Researcher: How does a small protein grip a surface where long charged side chains lie beside small nonpolar ones? That is the problem posed by this largely helical site on the toxin HigB-1, and the candidate is an 86-residue minibinder.

The target sequence is MIKNFASRETENLFRGRSPQRLPGDLQRRTLRKLSAINAAVALGDLRRIPGNRLEKLKGARSGQHSVRINDQWRICFVWRDGDAHEVEIVDYHR

The starting binder is QPPPPLHVDVSVDPNGDPEKYARAIAQIRAAIERYIEERGVSAEDAREIRLVFEIALKHTEVHGVQLVGVRESPNGELVFVLRKRQ

This is the structural model for those sequences.
């Protein structure tokens, strides 16, 4: 489950707090990805969803994982003891 | 006129009455399929929604977390409601 967030915007979206600044389709896709992270028991559960493009991060985000929202945005988090921590939406220009 | 937001409150208890458990799963699954049809959800998005449901059921069966419903969020996305068991 999700235990905490690294950004207030991400937490507000997950908690259903309006208004949000993201476009509505991005909000919906982001919320679906957050719901998957919250439901997951293990990282393998997130890997079962191919569109997630689950990735272990390096460099400045070493120790984190990400799931894809779209070509520009990802959700980054720390996976620890079956739970997600420091969950945040990140601009990932590729 | 838009349809009312989806809201299903059920208790999914794998250790309770097997028929009540099966009915709760069937209610949520029927609600998911109706949402997919009524909102014109793409095949890719529908597959992800169904996978998230299966993941939520697995969590309920294994970790003392209970799937207690499914609802449509204010932004129109389908959200599975999970709570820790007491």
């Amino acid at each position: 489950m999700i235990k905490n967030f690294a950004s207030r915007e991400t937490e507000n979206l997950f908690r259903g707090r309006s208004p949000q600044r993201l476009p509505g389709d991005l909000q919906r896709r982001t919320l679906r990805k957050l719901s998957a992270i919250n439901a997951a028991v293990a990282l393998g559960d997130l890997r079962r969803i191919p569109g997630n493009r689950l990735e272990k991060l390096k460099g400045a985000r070493s120790g984190q994982h990400s799931v894809r929202i779209n070509d520009q945005w990802r959700i980054c988090f720390v996976w620890r003891d079956g739970d997600a921590h420091e969950v945040e939406i990140v601009d990932y220009h590729r | 006129q838009p349809p009312p937001p989806l809201h299903v409150d059920v208790s999914v208890d794998p250790n309770g009455d097997p028929e009540k458990y099966a009915r709760a799963i069937a209610q949520i699954r029927a609600a998911i399929e109706r949402y997919i049809e009524e909102r014109g959800v793409s095949a890719e998005d529908a597959r992800e929604i169904r996978l998230v449901f299966e993941i939520a059921l697995k969590h309920t069966e294994v970790h003392g977390v209970q799937l207690v419903g499914v609802r449509e969020s204010p932004n129109g996305e389908l959200v599975f409601v999970l709570r820790k068991r007491q």

Modeller: All the structures and outcomes here are predicted by a model, and none is measured. The binder's second helix lies along target Ala36, Ala39 and Val41, with salt bridges to target Arg32, Lys33 and Asp45. Its third strand and the preceding loop meet target Arg28, Leu31 and Arg32. Each design is compared with the baseline, the best design so far.

Researcher: What does H59I do, in the second helix?

Modeller: It makes a far poorer predicted binder. Binder His59 rests against target Ala39 and Val41 and hydrogen bonds to the Ala39 backbone. With isoleucine, no reliable binding arrangement emerges, perhaps because a hydrocarbon side chain cannot supply that bond.

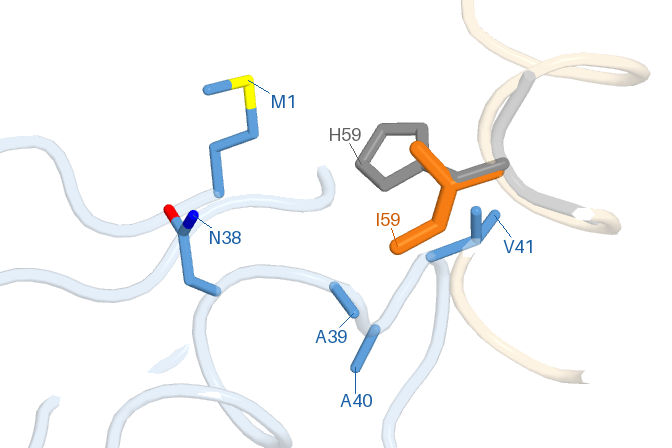
H59I overlaid on the baseline pose, with the old side chain gray, the new one orange and target residues, including Ala39 and Val41, blue. Only one of the repeated predictions is pictured each time, with dashes for its possible hydrogen bonds; only those that persist from model to model count as bonds in the text.

Researcher: And E77Q, in the third strand?

Modeller: Predicted affinity falls sharply. Binder Glu77 lies against target Arg28, Leu31 and Arg32, forming a salt bridge with the last. Glutamine is similar in size but neutral, and the binder's placement becomes uncertain, which suggests that the charge matters.

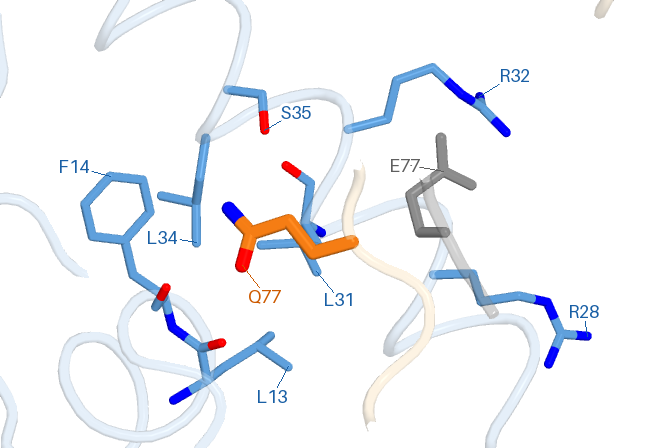
E77Q overlaid on the baseline pose, near target Arg28, Leu31 and Arg32.

Researcher: What about its neighbour, with L78P?

Modeller: This design is predicted to bind better and becomes the baseline. Binder Leu78 has no consistent target contact, and proline only grazes target Ser35. Elsewhere, binder Ile49 gains packing against target Arg32, and binder Lys58 against target Asp45. Proline restricts the backbone, so it may act indirectly by adjusting how the binder sits.

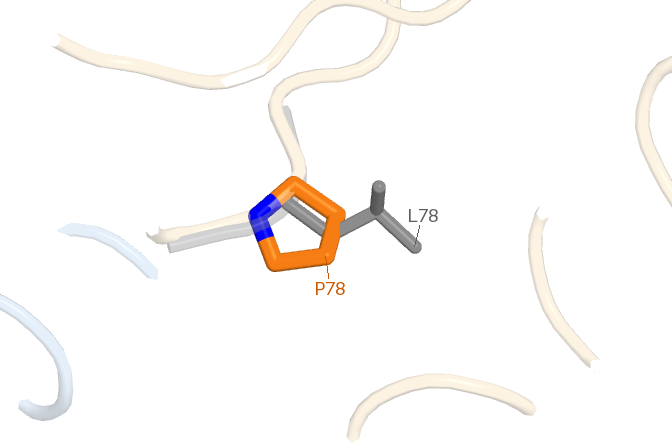
L78P, with no target residue close enough to be drawn.

Researcher: How does I55V+K58R fare, in the second helix?

Modeller: It scores about level with the baseline and is not kept. Binder Ile55 touches target Ala39, Asp45 and Ile49, while the smaller valine trades target Ile49 for Ala40. Binder Arg58 preserves lysine's salt bridge to target Asp45, but loses the packing there and approaches the like charge of target Arg48.

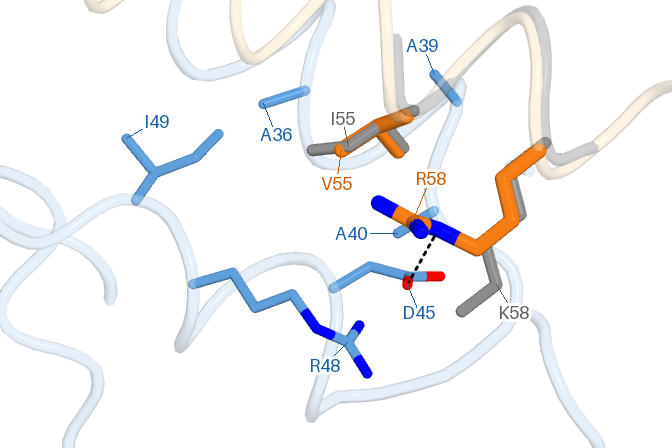
I55V+K58R, with target Ala39, Ala40, Asp45, Arg48 and Ile49.

Researcher: What does H59I do with L78P in place?

Modeller: The calculation again strongly disfavors it. The baseline still uses binder His59 to hydrogen bond to target Ala39, and the isoleucine design again has no dependable placement.

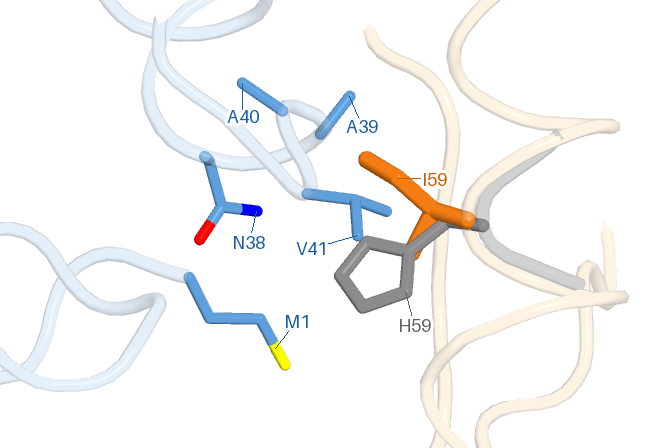
H59I superimposed on the baseline pose, beside target Ala39 and Val41.

Researcher: And K58R alone?

Modeller: Predicted affinity is essentially unchanged, so the baseline stays. Either positive side chain pairs with target Asp45, which may explain the tie, although arginine again gives up packing there and sits near target Arg48.

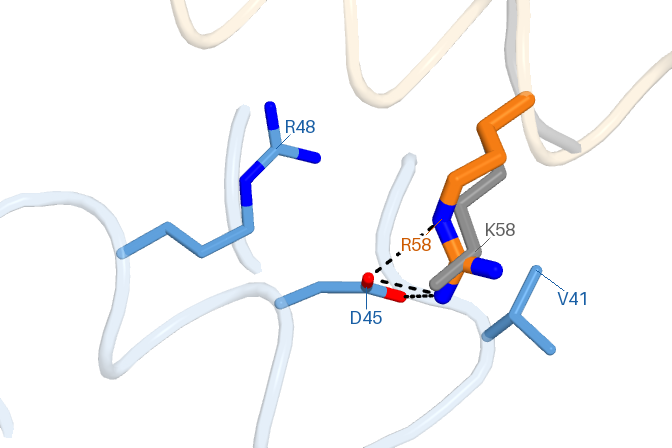
K58R, with target Val41, Asp45 and Arg48.

Researcher: What happens with V52K+E54A, in the same helix?

Modeller: The pair is predicted to bind far worse. Binder Val52 sits against target Ser35 and Ala36, while binder Glu54 only brushes target Arg48. The new design cannot be placed with confidence. A long, charged lysine may fit valine's spot badly, but the two substitutions are not separated.

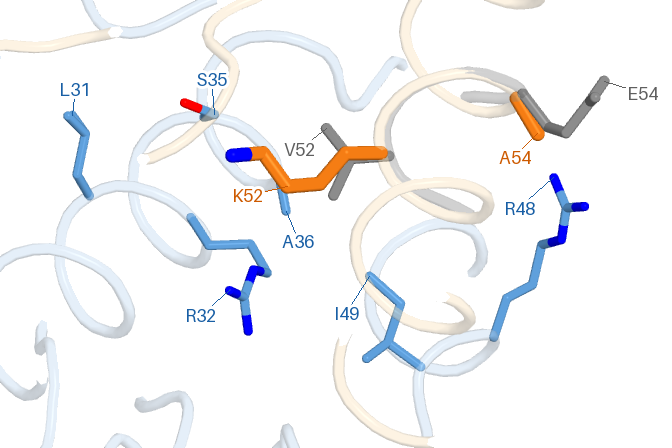
V52K+E54A overlaid on the baseline pose, near target Ser35, Ala36 and Arg48.

Researcher: How about I55L?

Modeller: It makes no appreciable difference to predicted binding and is set aside. Leucine keeps contact with target Asp45 and exchanges target Ala39 and Ile49 for Ala36. Binder Glu48 also loses its packing with target Ile49. Together with the valine design, this suggests that position 55 accepts several aliphatic shapes.

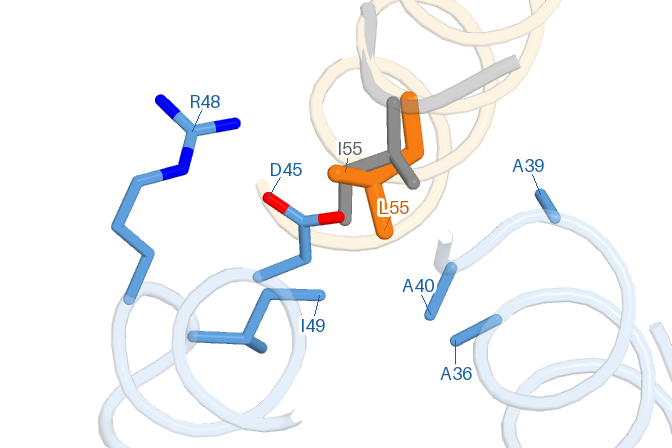
I55L among target Ala36, Ala39, Asp45 and Ile49.

Researcher: What of E48Q+V52E, also in that helix?

Modeller: It scores far below the baseline. Binder Glu48 normally bridges to target Arg32 and Lys33 and touches target Ile49. This design removes that charge and puts another where binder Val52 meets target Ser35 and Ala36. Either could be costly, and the modelled complex is too uncertain to show new contacts.

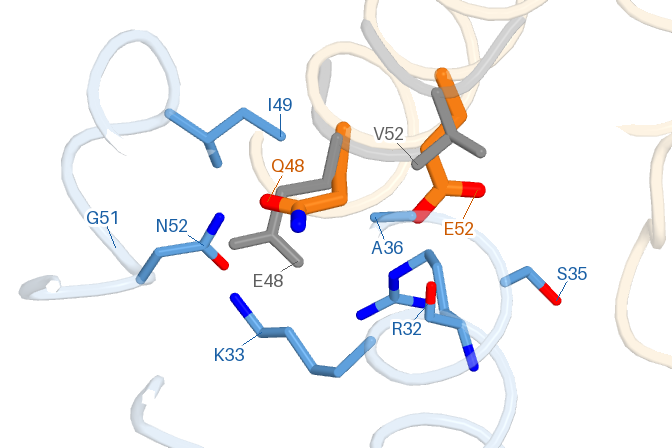
E48Q+V52E, with target Arg32, Lys33, Ser35 and Ala36.

Researcher: And P74V+E77R, in the loop and strand?

Modeller: Predicted affinity drops steeply. In the baseline, binder Pro74 touches target Gly16 and binder Glu77 pairs with target Arg32. The new design has no trustworthy pose. An arginine facing target Arg28 and Arg32 would plausibly be repelled, though losing the loop proline may contribute.

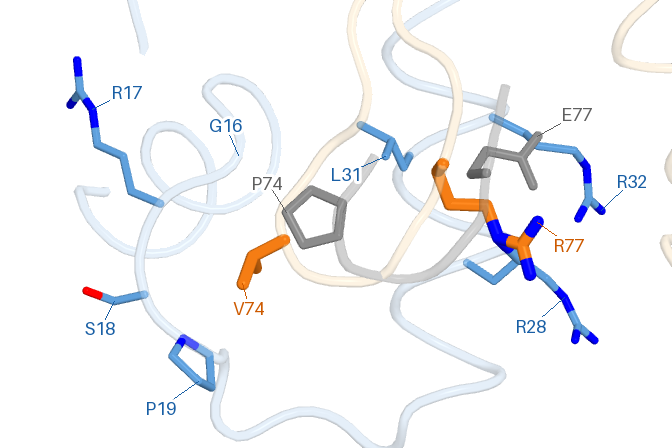
P74V+E77R, with target Gly16, Arg28, Leu31 and Arg32.

Researcher: What does N75H+E77P give?

Modeller: A much poorer predicted binder. In the loop, binder Asn75 contacts target Gln27 and Arg28, with a backbone hydrogen bond to the latter. Histidine touches and hydrogen bonds to Gln27 only. Binder Pro77 retains glutamate's packing partners but loses the salt bridge, and contacts shift elsewhere, including the loss of binder Val52's contact with target Ser35. This fits a need for negative charge at 77, without isolating it.

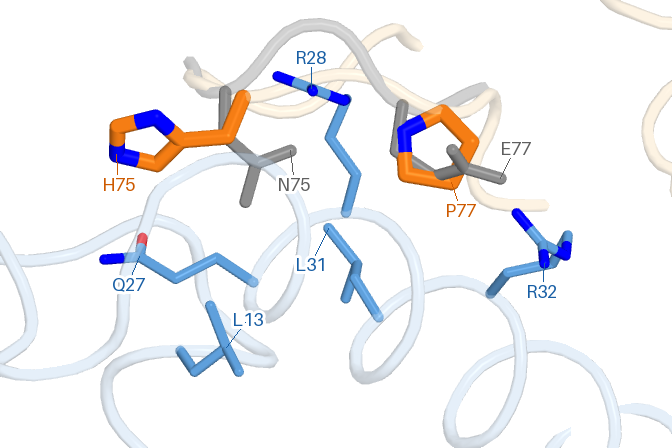
N75H+E77P, with target Gln27, Arg28, Leu31 and Arg32.

Researcher: Back in the second helix, what about E54D?

Modeller: The calculation has no real preference, and the baseline stands. Both acids only skim target Arg48, so shortening the side chain probably forfeits little.

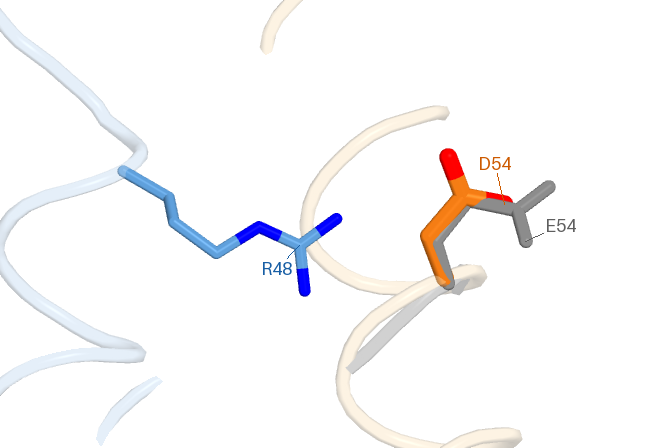
E54D beside target Arg48.

Researcher: And V52S?

Modeller: It is heavily disfavored by the calculation. Valine's packing against target Ser35 and Ala36 gives way to glancing contacts with target Arg32, Ala36 and Ile49. Here position 52 changes alone, and serine appears too small or too polar to cover this patch.

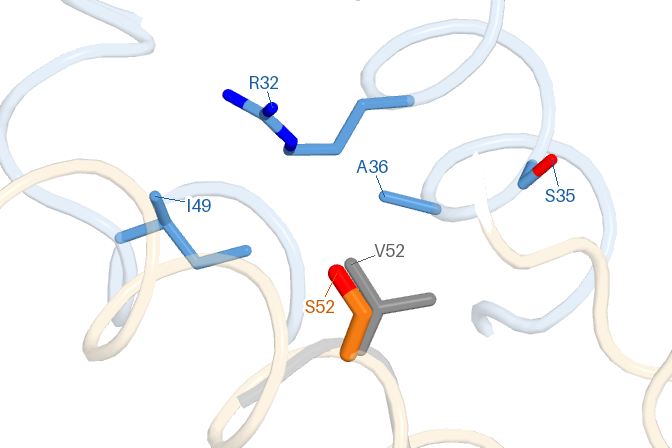
V52S, with target Arg32, Ser35, Ala36 and Ile49.

Researcher: How does E77Y compare?

Modeller: It scores far below the baseline, with no convincing bound arrangement. Tyrosine offers a broad surface for packing but cannot replace the salt bridge to target Arg32. Loss of the negative charge is what it shares with glutamine, arginine and proline here.

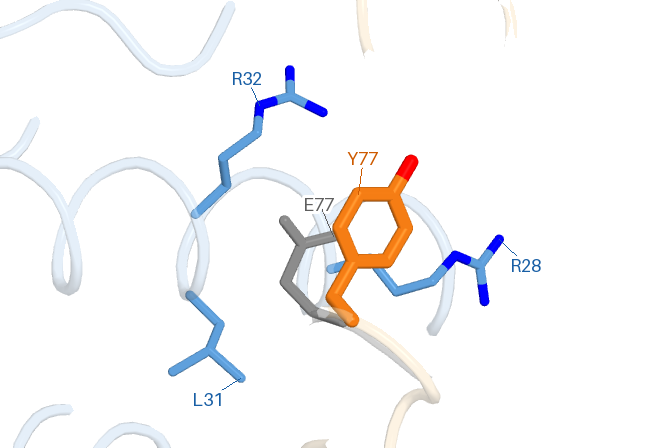
E77Y, with target Arg28, Leu31 and Arg32.

Researcher: What happens with A56T+K58R, in the second helix?

Modeller: Predicted affinity rises, and both substitutions join the baseline. Binder Thr56, like alanine, makes only slight contact with target Ala39. Binder Arg58 keeps the salt bridge and packing with target Asp45 and also reaches target Val41. Binder His59 trades target Val41 for Met1, while binder Val65 and Leu82 lose contact with target Met1 and Ala39, respectively. Since K58R alone changes little, the gain seems to need threonine, by itself or together with arginine.

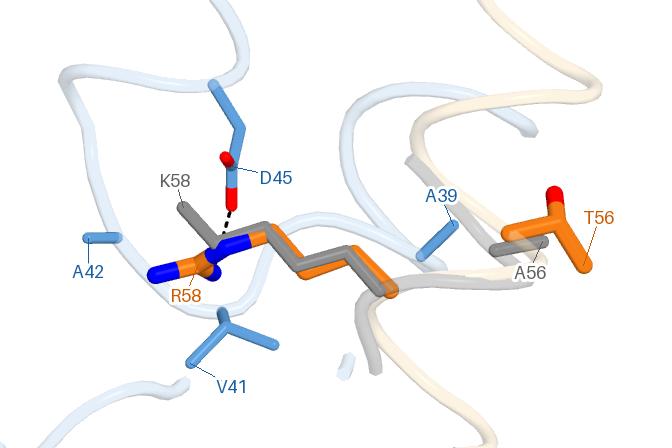
A56T+K58R, with target Ala39, Val41 and Asp45.

Researcher: What does V52S do on this baseline?

Modeller: It is predicted to bind worse, though the drop is smaller than before. Serine only brushes target Arg32 and Ala36, in place of valine's packing against target Ser35 and Ala36. Binder Val79 also loses contact with target Leu31. Valine stays.

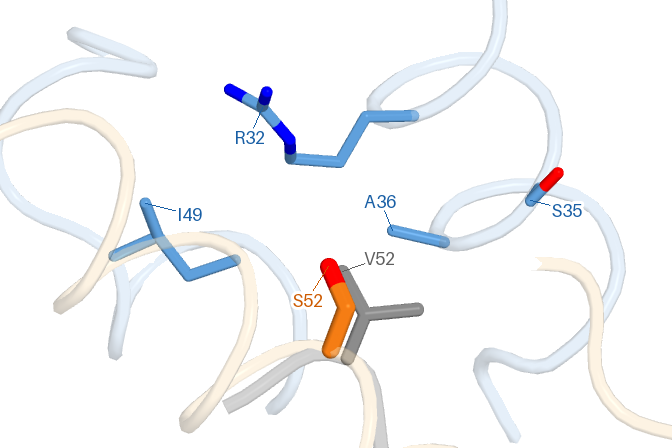
V52S near target Arg32, Ser35 and Ala36.

Researcher: And N75V, in the loop?

Modeller: Predicted binding holds about steady, and the substitution is not adopted. Valine still lies against target Gln27 and Arg28. The backbone hydrogen bond to Arg28 disappears, so that bond seems dispensable here.

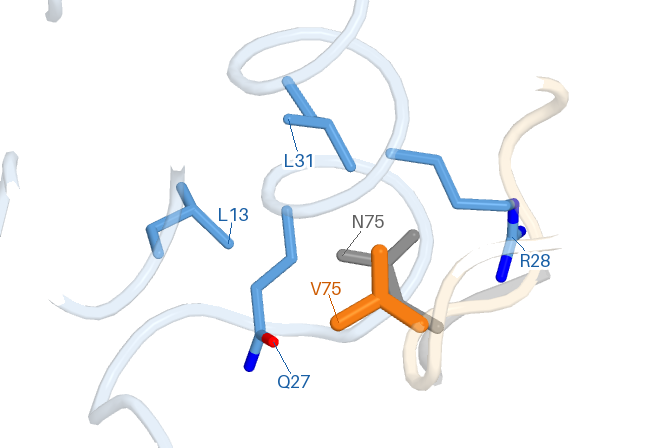
N75V, with target Gln27, Arg28 and Leu31.

Researcher: What about Y21N, in the first helix?

Modeller: It is a better predicted binder and is carried forward. Neither tyrosine nor asparagine makes a lasting target contact, and the one change elsewhere is that binder Val79 loses its packing with target Leu31. The contacts do not explain this gain.

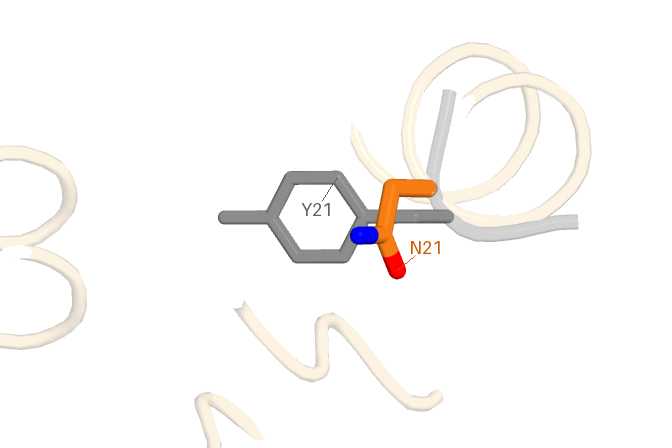
Y21N, with no target residue near enough to be shown.

Researcher: How does E48Q+V52W fare?

Modeller: Predicted affinity falls a long way, and no clear pose remains. Glutamine cannot make binder Glu48's salt bridges to target Arg32 and Lys33, and tryptophan may be too bulky for valine's place against target Ser35 and Ala36. Their separate costs are unknown, and neither is kept.

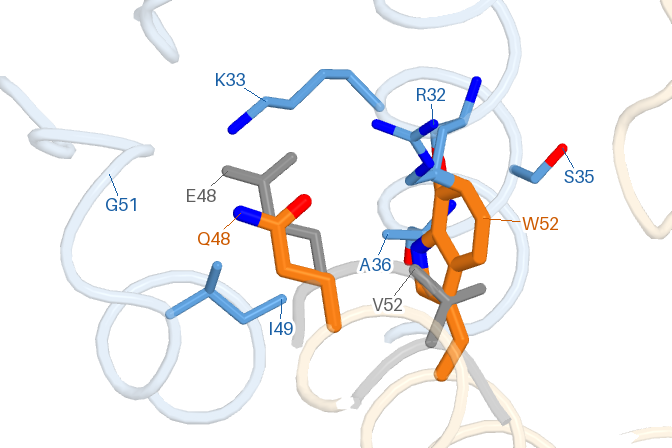
E48Q+V52W, with target Arg32, Lys33, Ser35 and Ala36.

Researcher: Which design comes out best overall?

Modeller: The one carrying Y21N+A56T+K58R+L78P. It is predicted to bind far better than the start, and its interface is modelled with confidence.

Its sequence is QPPPPLHVDVSVDPNGDPEKNARAIAQIRAAIERYIEERGVSAEDAREIRLVFEITLRHTEVHGVQLVGVRESPNGEPVFVLRKRQ

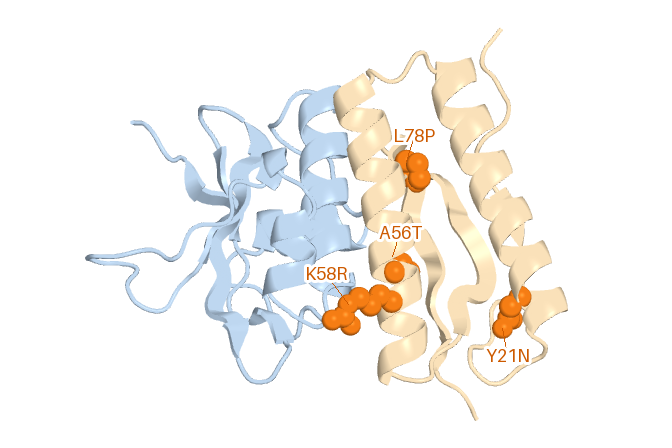
The whole final complex, with the target pale blue, the binder pale orange and side chains that differ from the start as orange spheres.

Researcher: So what does this target want from a binder?

Modeller: The predictions favor acidic side chains facing the basic patch around target Arg32. Binder Glu77 is the clearest case, since every design replacing it is strongly disfavored. Binder Asp45 and Glu48 also form salt bridges there, though neither is changed alone.

Along the second helix, they favor a compact nonpolar residue, binder Val52, against target Ser35 and Ala36, and binder His59 hydrogen bonding to the backbone of target Ala39. There is more latitude at binder position 55, which takes several aliphatic side chains, and at 58, where lysine or arginine pairs with target Asp45. Residues with little or no target contact matter too, as binder Pro78, Asn21 and, alongside Arg58, Thr56 illustrate.

The predictions argue against removing the charge at binder position 77, replacing the histidine at 59 with a purely nonpolar side chain, or putting a small polar residue at 52. Charged or bulky residues at 52 also look unfavorable, though that evidence comes only from paired substitutions.